Target, the CRISPR type III-B/RAMP module-associated protein Cmr5 from Cyanobacteriota: MNWQPYNLDQEAQRLVLAFRNKEGVIGQSHKMRVTVAYGLERFWGEHLRLLGKNDAKEREKGKYWQSVWKEFVRIMKRTGVELPSDEISDRNTEQIEEVAKKLWSLSLDDQKICLSVLTQFCDSLVWWTQRYKKAGDREEEV

Starting design, a 64-residue minibinder: MSPIEQFLEQVRKAKTKEEWLEVIEENADFLDENDGKEFPEEEQKQWDVLWQVVTEKQDYFLNQ

The predicted pose of the binder on its target:
């Protein structure tokens, strides 16, 4: 699958910078990279799981996952693939099921393109995470 | 054997996507607790090897 980059690296950098000061949040980038293997629906759903947690630190992780998904939707729109980006309550079962159906009903070709782009996007997130977590440690150096 | 080395050994043994996914699930807590942490130089080298193998196998199984 050969296509032009869509500034994945720059967008990944912006997301990591936006969240780097939230303790433990940008480390979720590695989990994102492996979660691609479970498919788009599970990747999308992770923010719902985390935002529903009682622990504020877990909810901040959920906000990171949500921001990554929203940016991924914007990236894919430029390729002509429409993905759901609606704000959804974790308590609205109908909306959750409708989004999941949309993701599972994507054509095989669209799914392959999405997963390829998402993998590359997550690679960039991981790379910037490693760069910026080291920079952020200066304040706590002892 | 360190947790990084145990995780790496498990992922090297995985021969199918399903086996790889099981290894990830078994090590999910390790990822949540240690992902994003800065490791000492020797552990960082082990982590880099682990991450390379994890992602290489993931890419292999995704492109099947």
């Amino acid at each position: 699958m050969n296509w032009q980059p869509y500034n994945l690296d720059q967008e990944a950098q912006r997301l990591v910078l936006a969240f780097r000061n939230k303790e433990g949040v940008i480390g979720q980038s590695h989990k994102m990279r492996v979660t691609v293997a479970y498919g788009l629906e599970r990747f999308w759903g992770e923010h719902l799981r985390l935002l529903g947690k009682n622990d504020a630190k877990e909810r901040e992780k959920g906000k990171y996952w949500q921001s990554v998904w929203k940016e991924f939707v914007r990236i894919m729109k430029r390729t002509g693939v429409e993905l759901p980006s609606d704000e959804i309550s974790d308590r609205n079962t109908e909306q959750i099921e409708e989004v999941a159906k949309k993701l599972w009903s994507l054509s095989l070709d669209d799914q392959k393109i999405c997963l390829s782009v998402l993998t590359q996007f997550c690679d960039s997130l991981v790379w910037w995470t490693q760069r910026y977590k080291k920079a952020g440690d200066r304040e706590e150096e002892v | 054997m360190s947790p990084i080395e145990q995780f790496l050994e498990q992922v090297r043994k995985a021969k199918t996507k399903e086996e790889w996914l099981e290894v990830i699930e078994e090590n999910a807590d390790f990822l949540d607790e240690n992902d994003g942490k800065e490791f000492p130089e020797e552990e960082q080298k082990q982590w880099d090897v682990l991450w390379q193998v994890v992602t290489e196998k993931q890419d292999y199984f995704l492109n099947q």

The site is a helical surface of Cmr5, where Val34, Ala37 and Tyr38 lie among His30 and the positively charged Lys31, Arg33 and Arg42. The binder meets it with helix 2, helix 3 and the loop between them. All structures and binding outcomes here are computed predictions, and none comes from an experiment. Each trial makes one replacement in the parent, meaning the best design so far.

## Trial 1: position 35

Problem: The binder's loop residue Asp35 rests against the target's Gly27 and His30, hydrogen bonding to His30 and to the backbone of His30 and Lys31. What does glutamate in place of Asp35 do?

Solution: It is predicted to destabilize the complex, and the parent stays. The variant has no reliable modelled pose. Since the charge is unchanged, the extra length is the likely problem.

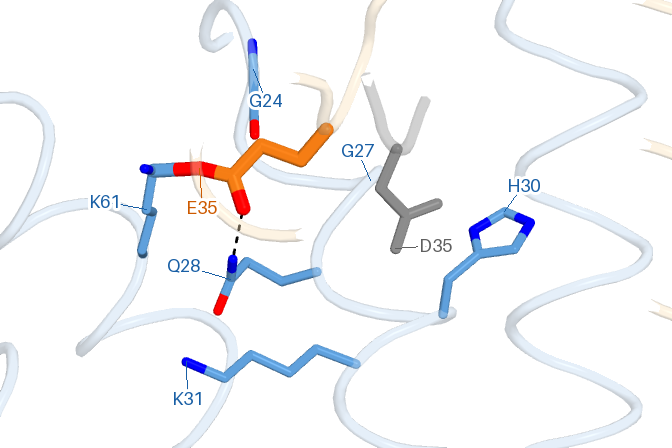
Glutamate (orange) in place of Asp35 (gray), with target residues including Gly27, His30 and Lys31 in blue. Only one of the repeated predictions is pictured each time, with dashes for its possible hydrogen bonds; a bond that most other predictions lack is treated as absent in the text.

## Trial 2: position 58

Problem: Gln58, on helix 3, hydrogen bonds to both the side chain and backbone of the target's Arg33 and touches Val34 and Ala37. How does tyrosine in place of Gln58 fare?

Solution: A large destabilization is predicted, so the parent is kept. The binder cannot be placed with confidence. A bulky ring probably cannot reproduce the amide's hydrogen bonds.

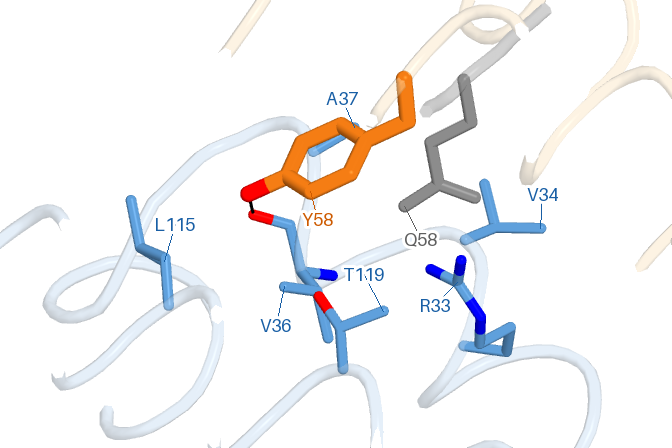
Tyrosine in place of Gln58, with the target's Arg33, Val34 and Ala37.

## Trial 3: position 59

Problem: Asp59, on helix 3, forms a salt bridge with the target's Arg33. What follows from isoleucine in place of Asp59?

Solution: The replacement is predicted to destabilize the complex greatly and is dropped. No dependable pose emerges, plausibly because a hydrocarbon side chain cannot pair with arginine's charge.

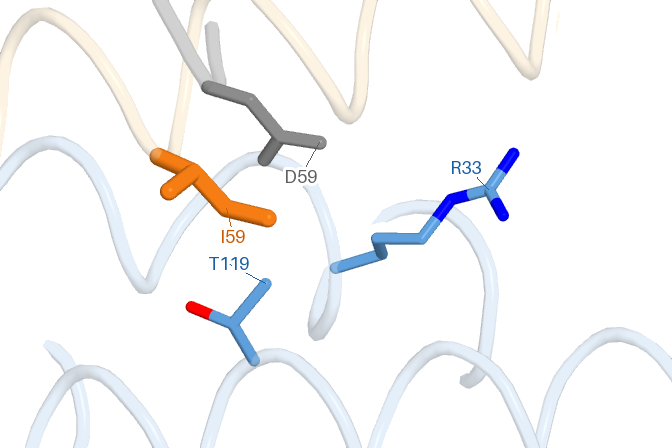
Isoleucine in place of Asp59, with the target's Arg33 and Thr119.

## Trial 4: position 48

Problem: Asp48, on helix 3, has no consistent contact with the target. What about glutamate in place of Asp48?

Solution: Predicted stability is about the same, and the parent stays. Glutamate finds no lasting partner either, which may be why its length matters little here.

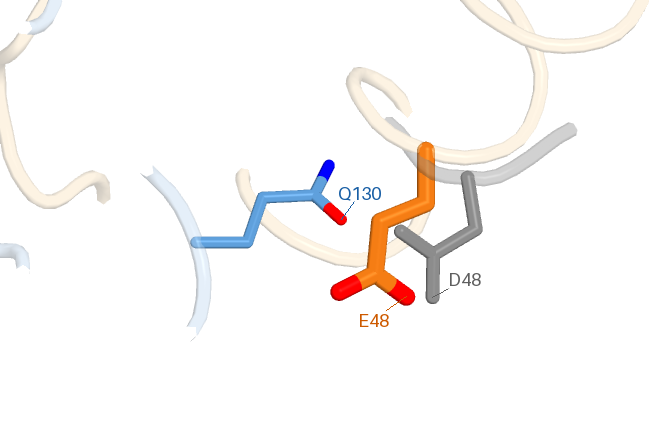
Glutamate in place of Asp48, with the target's Gln130.

## Trial 5: position 32

Problem: Asp32, on helix 2, makes a salt bridge to the target's Lys31. What happens with threonine in place of Asp32?

Solution: Threonine is predicted to destabilize the complex strongly and is not kept. Its pose is uncertain, but a neutral side chain cannot supply the salt bridge, a likely cause.

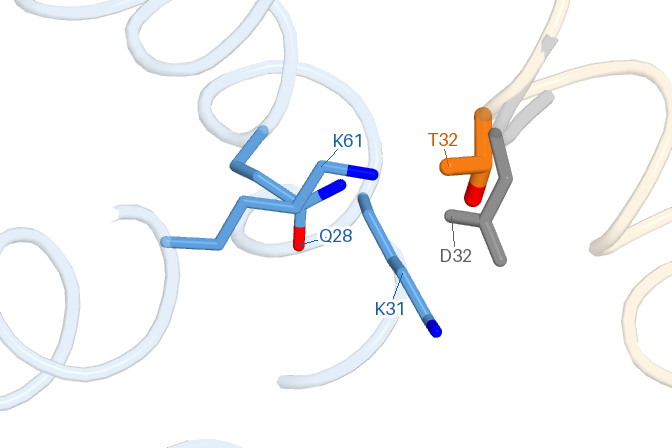
Threonine in place of Asp32, overlaid on the parent's pose, with the target's Gln28, Lys31 and Lys61.

## Trial 6: position 62

Problem: Leu62, near the end of helix 3, lies against the target's Ala37. What does methionine in place of Leu62 do?

Solution: It is predicted to stabilize the complex, and this variant becomes the parent. Met62 touches the target's Val36 as well as Ala37, although the binder's Asp35 loses a hydrogen bond to the target's His30. The longer, flexible chain seems to cover more nonpolar surface.

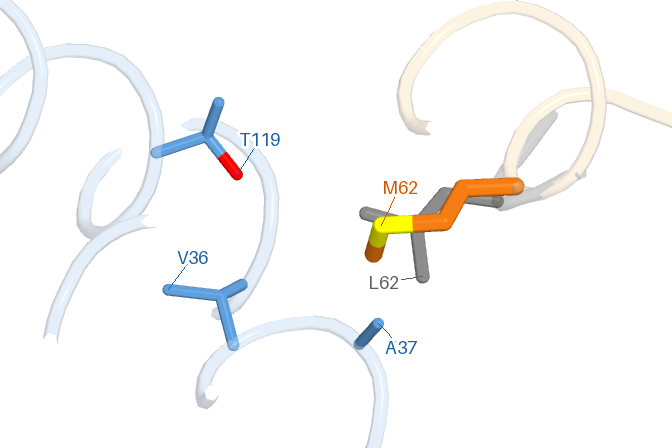
Methionine in place of Leu62, with the target's Val36 and Ala37.

## Trial 7: position 51

Problem: Trp51, on helix 3, contacts the target's His30, Arg33, Val34 and Val126. How does leucine in place of Trp51 compare?

Solution: The prediction is a large destabilization, leaving the parent unchanged. No trustworthy pose is found. Leucine is hydrophobic too, but presumably too small to span the surface under the indole ring.

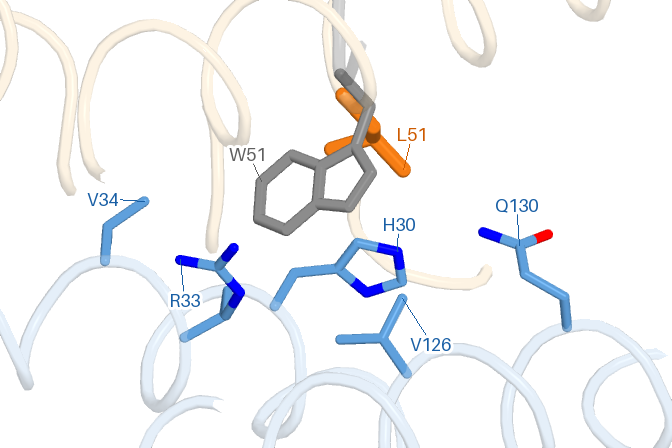
Leucine in place of Trp51, overlaid on the parent's pose, with the target's His30, Arg33, Val34 and Val126.

## Trial 8: position 32

Problem: The binder's Asp32 pairs with the target's Lys31. What is the effect of tyrosine in place of Asp32?

Solution: Tyrosine is predicted to destabilize the complex greatly and is set aside. The binder's placement is again unclear. With small and large neutral residues both faring poorly, the missing charge is the likely common cause.

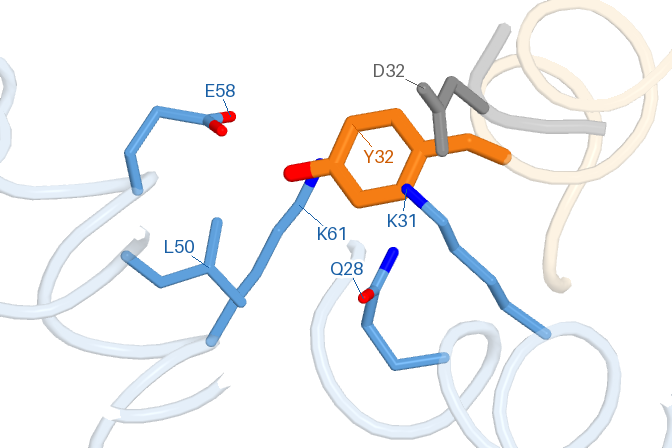
Tyrosine in place of Asp32, overlaid on the parent's pose, with the target's Gln28, Lys31 and Lys61.

## Trial 9: position 28

Problem: Ala28, on helix 2, has no consistent contact with the target. What comes of methionine in place of Ala28?

Solution: This replacement is predicted to stabilize the complex strongly and joins Met62 in the parent. Met28 lies against the target's Lys31. The binder's Leu21 also gains contact with the target's Ala37 and a backbone hydrogen bond to Tyr38, a ring that the binder's Ile24 now touches. Methionine probably fills a gap and seats helix 2 more closely.

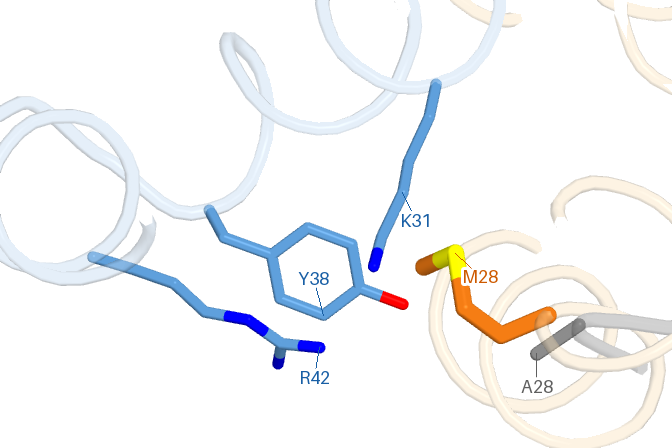
Methionine in place of Ala28, with the target's Lys31, Tyr38 and Arg42.

## Trial 10: position 32

Problem: In this parent, Asp32 hydrogen bonds to the target's Gln28 and lies along Lys31, forming a salt bridge with it. What does glutamine in place of Asp32 do?

Solution: A large destabilization is predicted, and Asp32 stays. Glutamine still touches the target's Lys31 but makes neither polar interaction. Polarity alone apparently cannot stand in for the short, charged side chain.

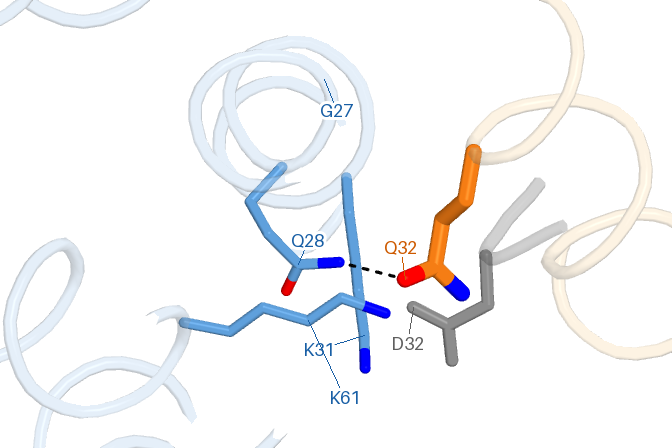
Glutamine in place of Asp32, with the target's Gln28, Lys31 and Lys61.

## Trial 11: position 59

Problem: The binder's Asp59 still pairs with the target's Arg33. How does arginine in place of Asp59 fare?

Solution: Arginine is predicted to destabilize the complex greatly and is discarded. It forms a salt bridge with the target's Asp123 but puts a positive charge beside Arg33. Taken with isoleucine, this suggests that the pairing with Arg33 is what counts.

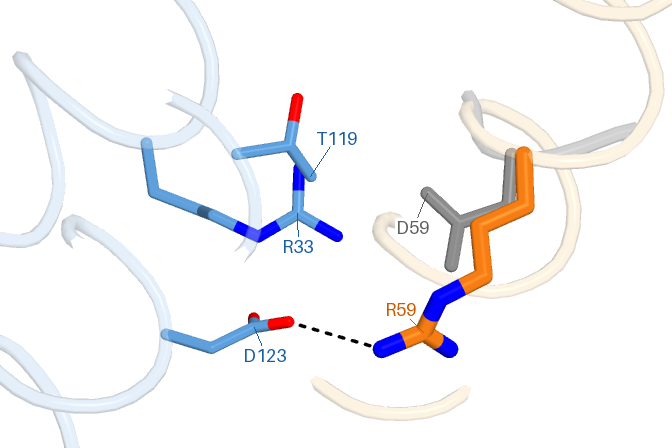
Arginine in place of Asp59, with the target's Arg33 and Asp123.

## Trial 12: position 35

Problem: Asp35, in the loop, now rests against the target's Gly27 and Gln28. What happens with glycine in place of Asp35?

Solution: Glycine is predicted to stabilize the complex strongly and is carried forward with Met28 and Met62. It only grazes the target's Gly27 and His30. However, the binder's Leu31 now reaches the target's Val34, and Asp32 adds a salt bridge to the target's Lys61. Given glutamate's result, a side chain here may crowd the interface, while glycine's small size and flexibility let its neighbours settle.

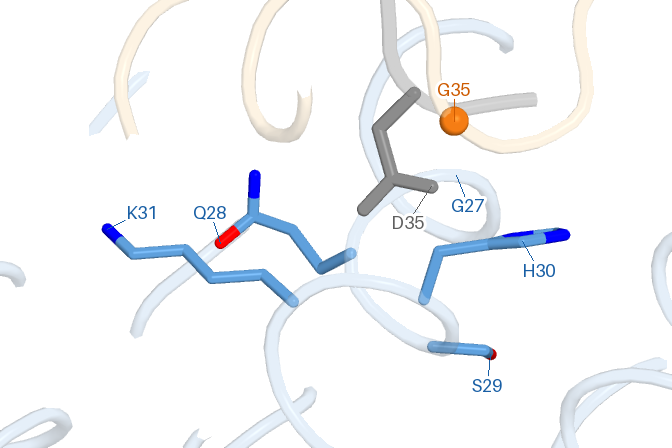
Glycine in place of Asp35, with the target's Gly27, Gln28 and His30.

## Trial 13: position 36

Problem: The backbone of loop residue Gly36 hydrogen bonds to the target's His30. What about serine in place of Gly36?

Solution: Predicted stability hardly moves, so the parent stands. Serine lacks that bond and brushes the target's Gly24, Gly27 and Lys133. The binder's Asp32 and Met62 lose their packing against the target's Lys31 and Leu115, respectively. The contacts do not explain why this costs so little.

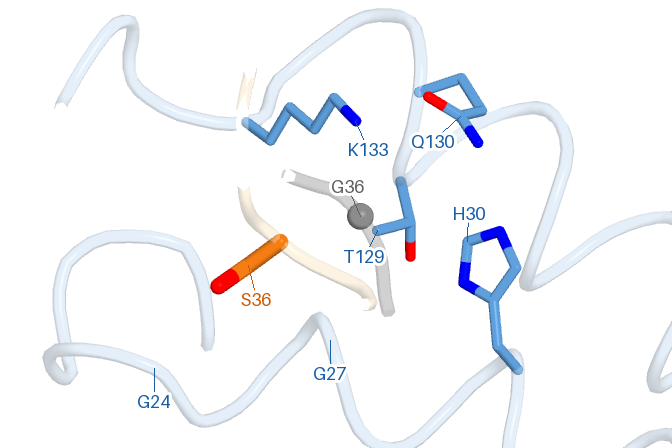
Serine in place of Gly36, with the target's Gly24, Gly27, His30 and Lys133.

## Trial 14: position 20

Problem: Trp20, on helix 2, sits against the target's Val34 and Ala37. What follows from proline in place of Trp20?

Solution: Proline is predicted to destabilize the complex, and Trp20 is retained. Pro20 makes no steady contact. The binder's Leu21 leaves the target's Ala37, and Ile24 leaves the target's Val34 and Tyr38, though the binder's Glu25 and Gln58 gain contacts. Both the missing ring and proline's tendency to distort helices may contribute.

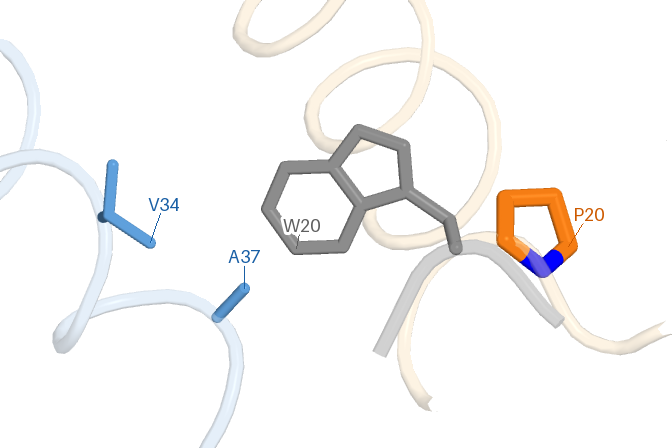
Proline in place of Trp20, with the target's Val34 and Ala37.

## Trial 15: position 25

Problem: Glu25, on helix 2, hydrogen bonds through side chain and backbone to the target's Tyr38 and forms a salt bridge with Arg42. What does leucine in place of Glu25 do?

Solution: The complex is predicted to be about as stable, and the parent stays. Leucine keeps only the backbone bond, while the binder's Met28 and Met62 lose touch with the target's Tyr38 and Leu115, respectively. The salt bridge may be worth little, as is common for pairs exposed to water.

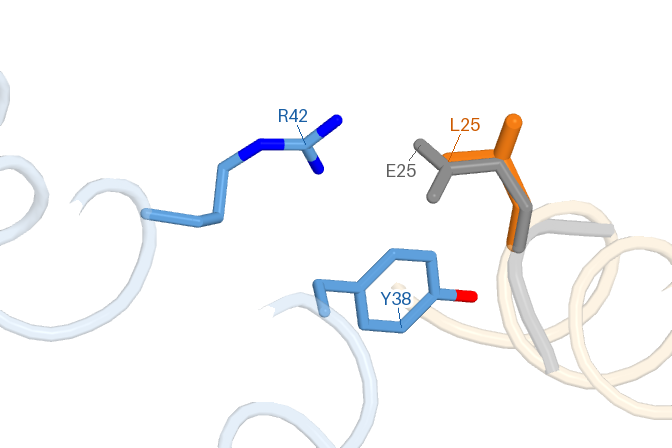
Leucine in place of Glu25, with the target's Tyr38 and Arg42.

## Trial 16: position 38

Problem: The binder's loop residue Glu38 leans on the target's Lys134. How does arginine in place of Glu38 compare?

Solution: No appreciable change in stability is predicted, and Glu38 stays. Arginine only skims the target's Lys133 and Lys134, probably too loosely for the reversed charge to matter.

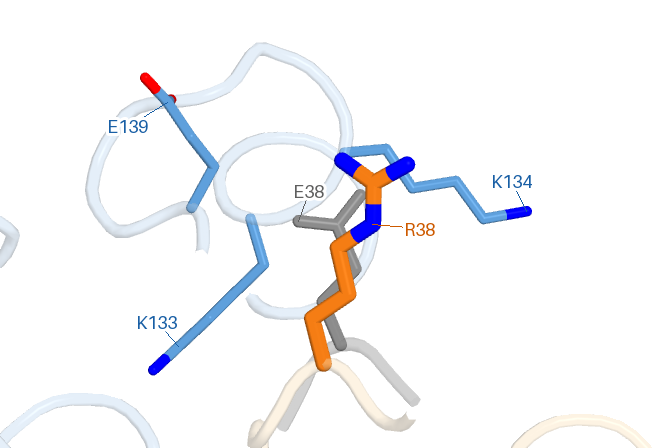
Arginine in place of Glu38, with the target's Lys133, Lys134 and Glu139.

## Trial 17: position 25

Problem: The parent's Glu25 bonds to the target's Tyr38 and Arg42. What is the effect of aspartate in place of Glu25?

Solution: It is predicted to leave stability essentially unchanged and is not adopted. Aspartate touches and hydrogen bonds to the target's Tyr38 without pairing with Arg42, again suggesting that this salt bridge is dispensable.

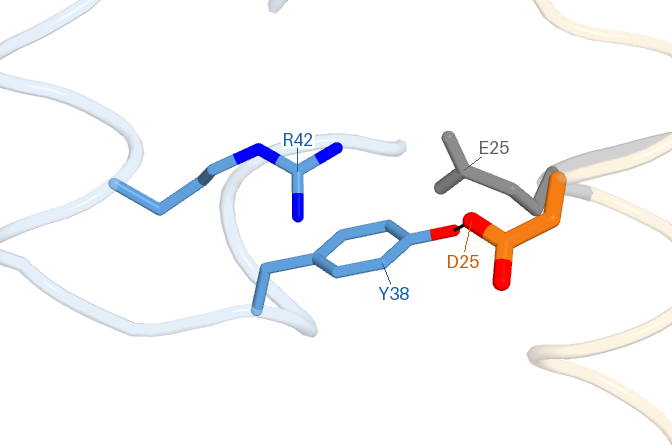
Aspartate in place of Glu25, with the target's Tyr38 and Arg42.

## The resulting design

The best design carries Met28, Gly35 and Met62 and is predicted to form a far more stable complex than the starting design.

Its sequence: MSPIEQFLEQVRKAKTKEEWLEVIEENMDFLDENGGKEFPEEEQKQWDVLWQVVTEKQDYFMNQ

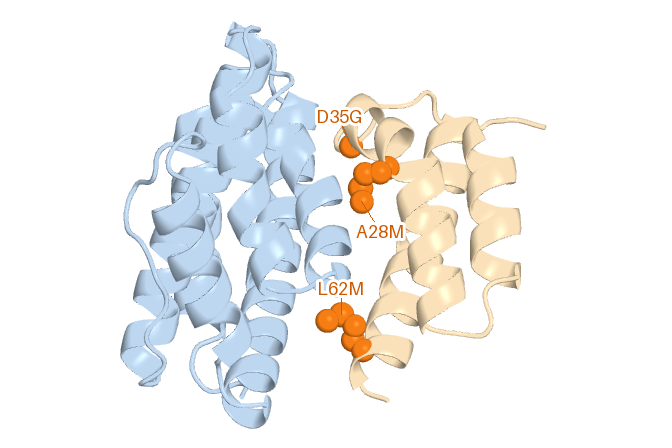
The whole complex, with the target pale blue, the binder pale orange and the replacements at positions 28, 35 and 62 as orange spheres.

The predictions favor a broad nonpolar face around the target's Val34, Ala37 and Tyr38. The binder supplies it with large rings at Trp20 and Trp51 and flexible methionines at 28 and 62, alongside Leu21, Ile24 and Leu31, which are not varied here. They also favor specific polar partners: Asp32 for the target's Lys31 and Lys61, and Gln58 and Asp59 for the target's Arg33. At loop position 35, glycine is preferred to either acidic residue.

By the same predictions, a binder should avoid losing the negative charge at 32 or 59, shrinking Trp51, or taking tyrosine at 58, proline at 20 or a longer side chain at 35. Binder positions 25, 36, 38 and 48 tolerate the replacements tried and appear to offer the most freedom.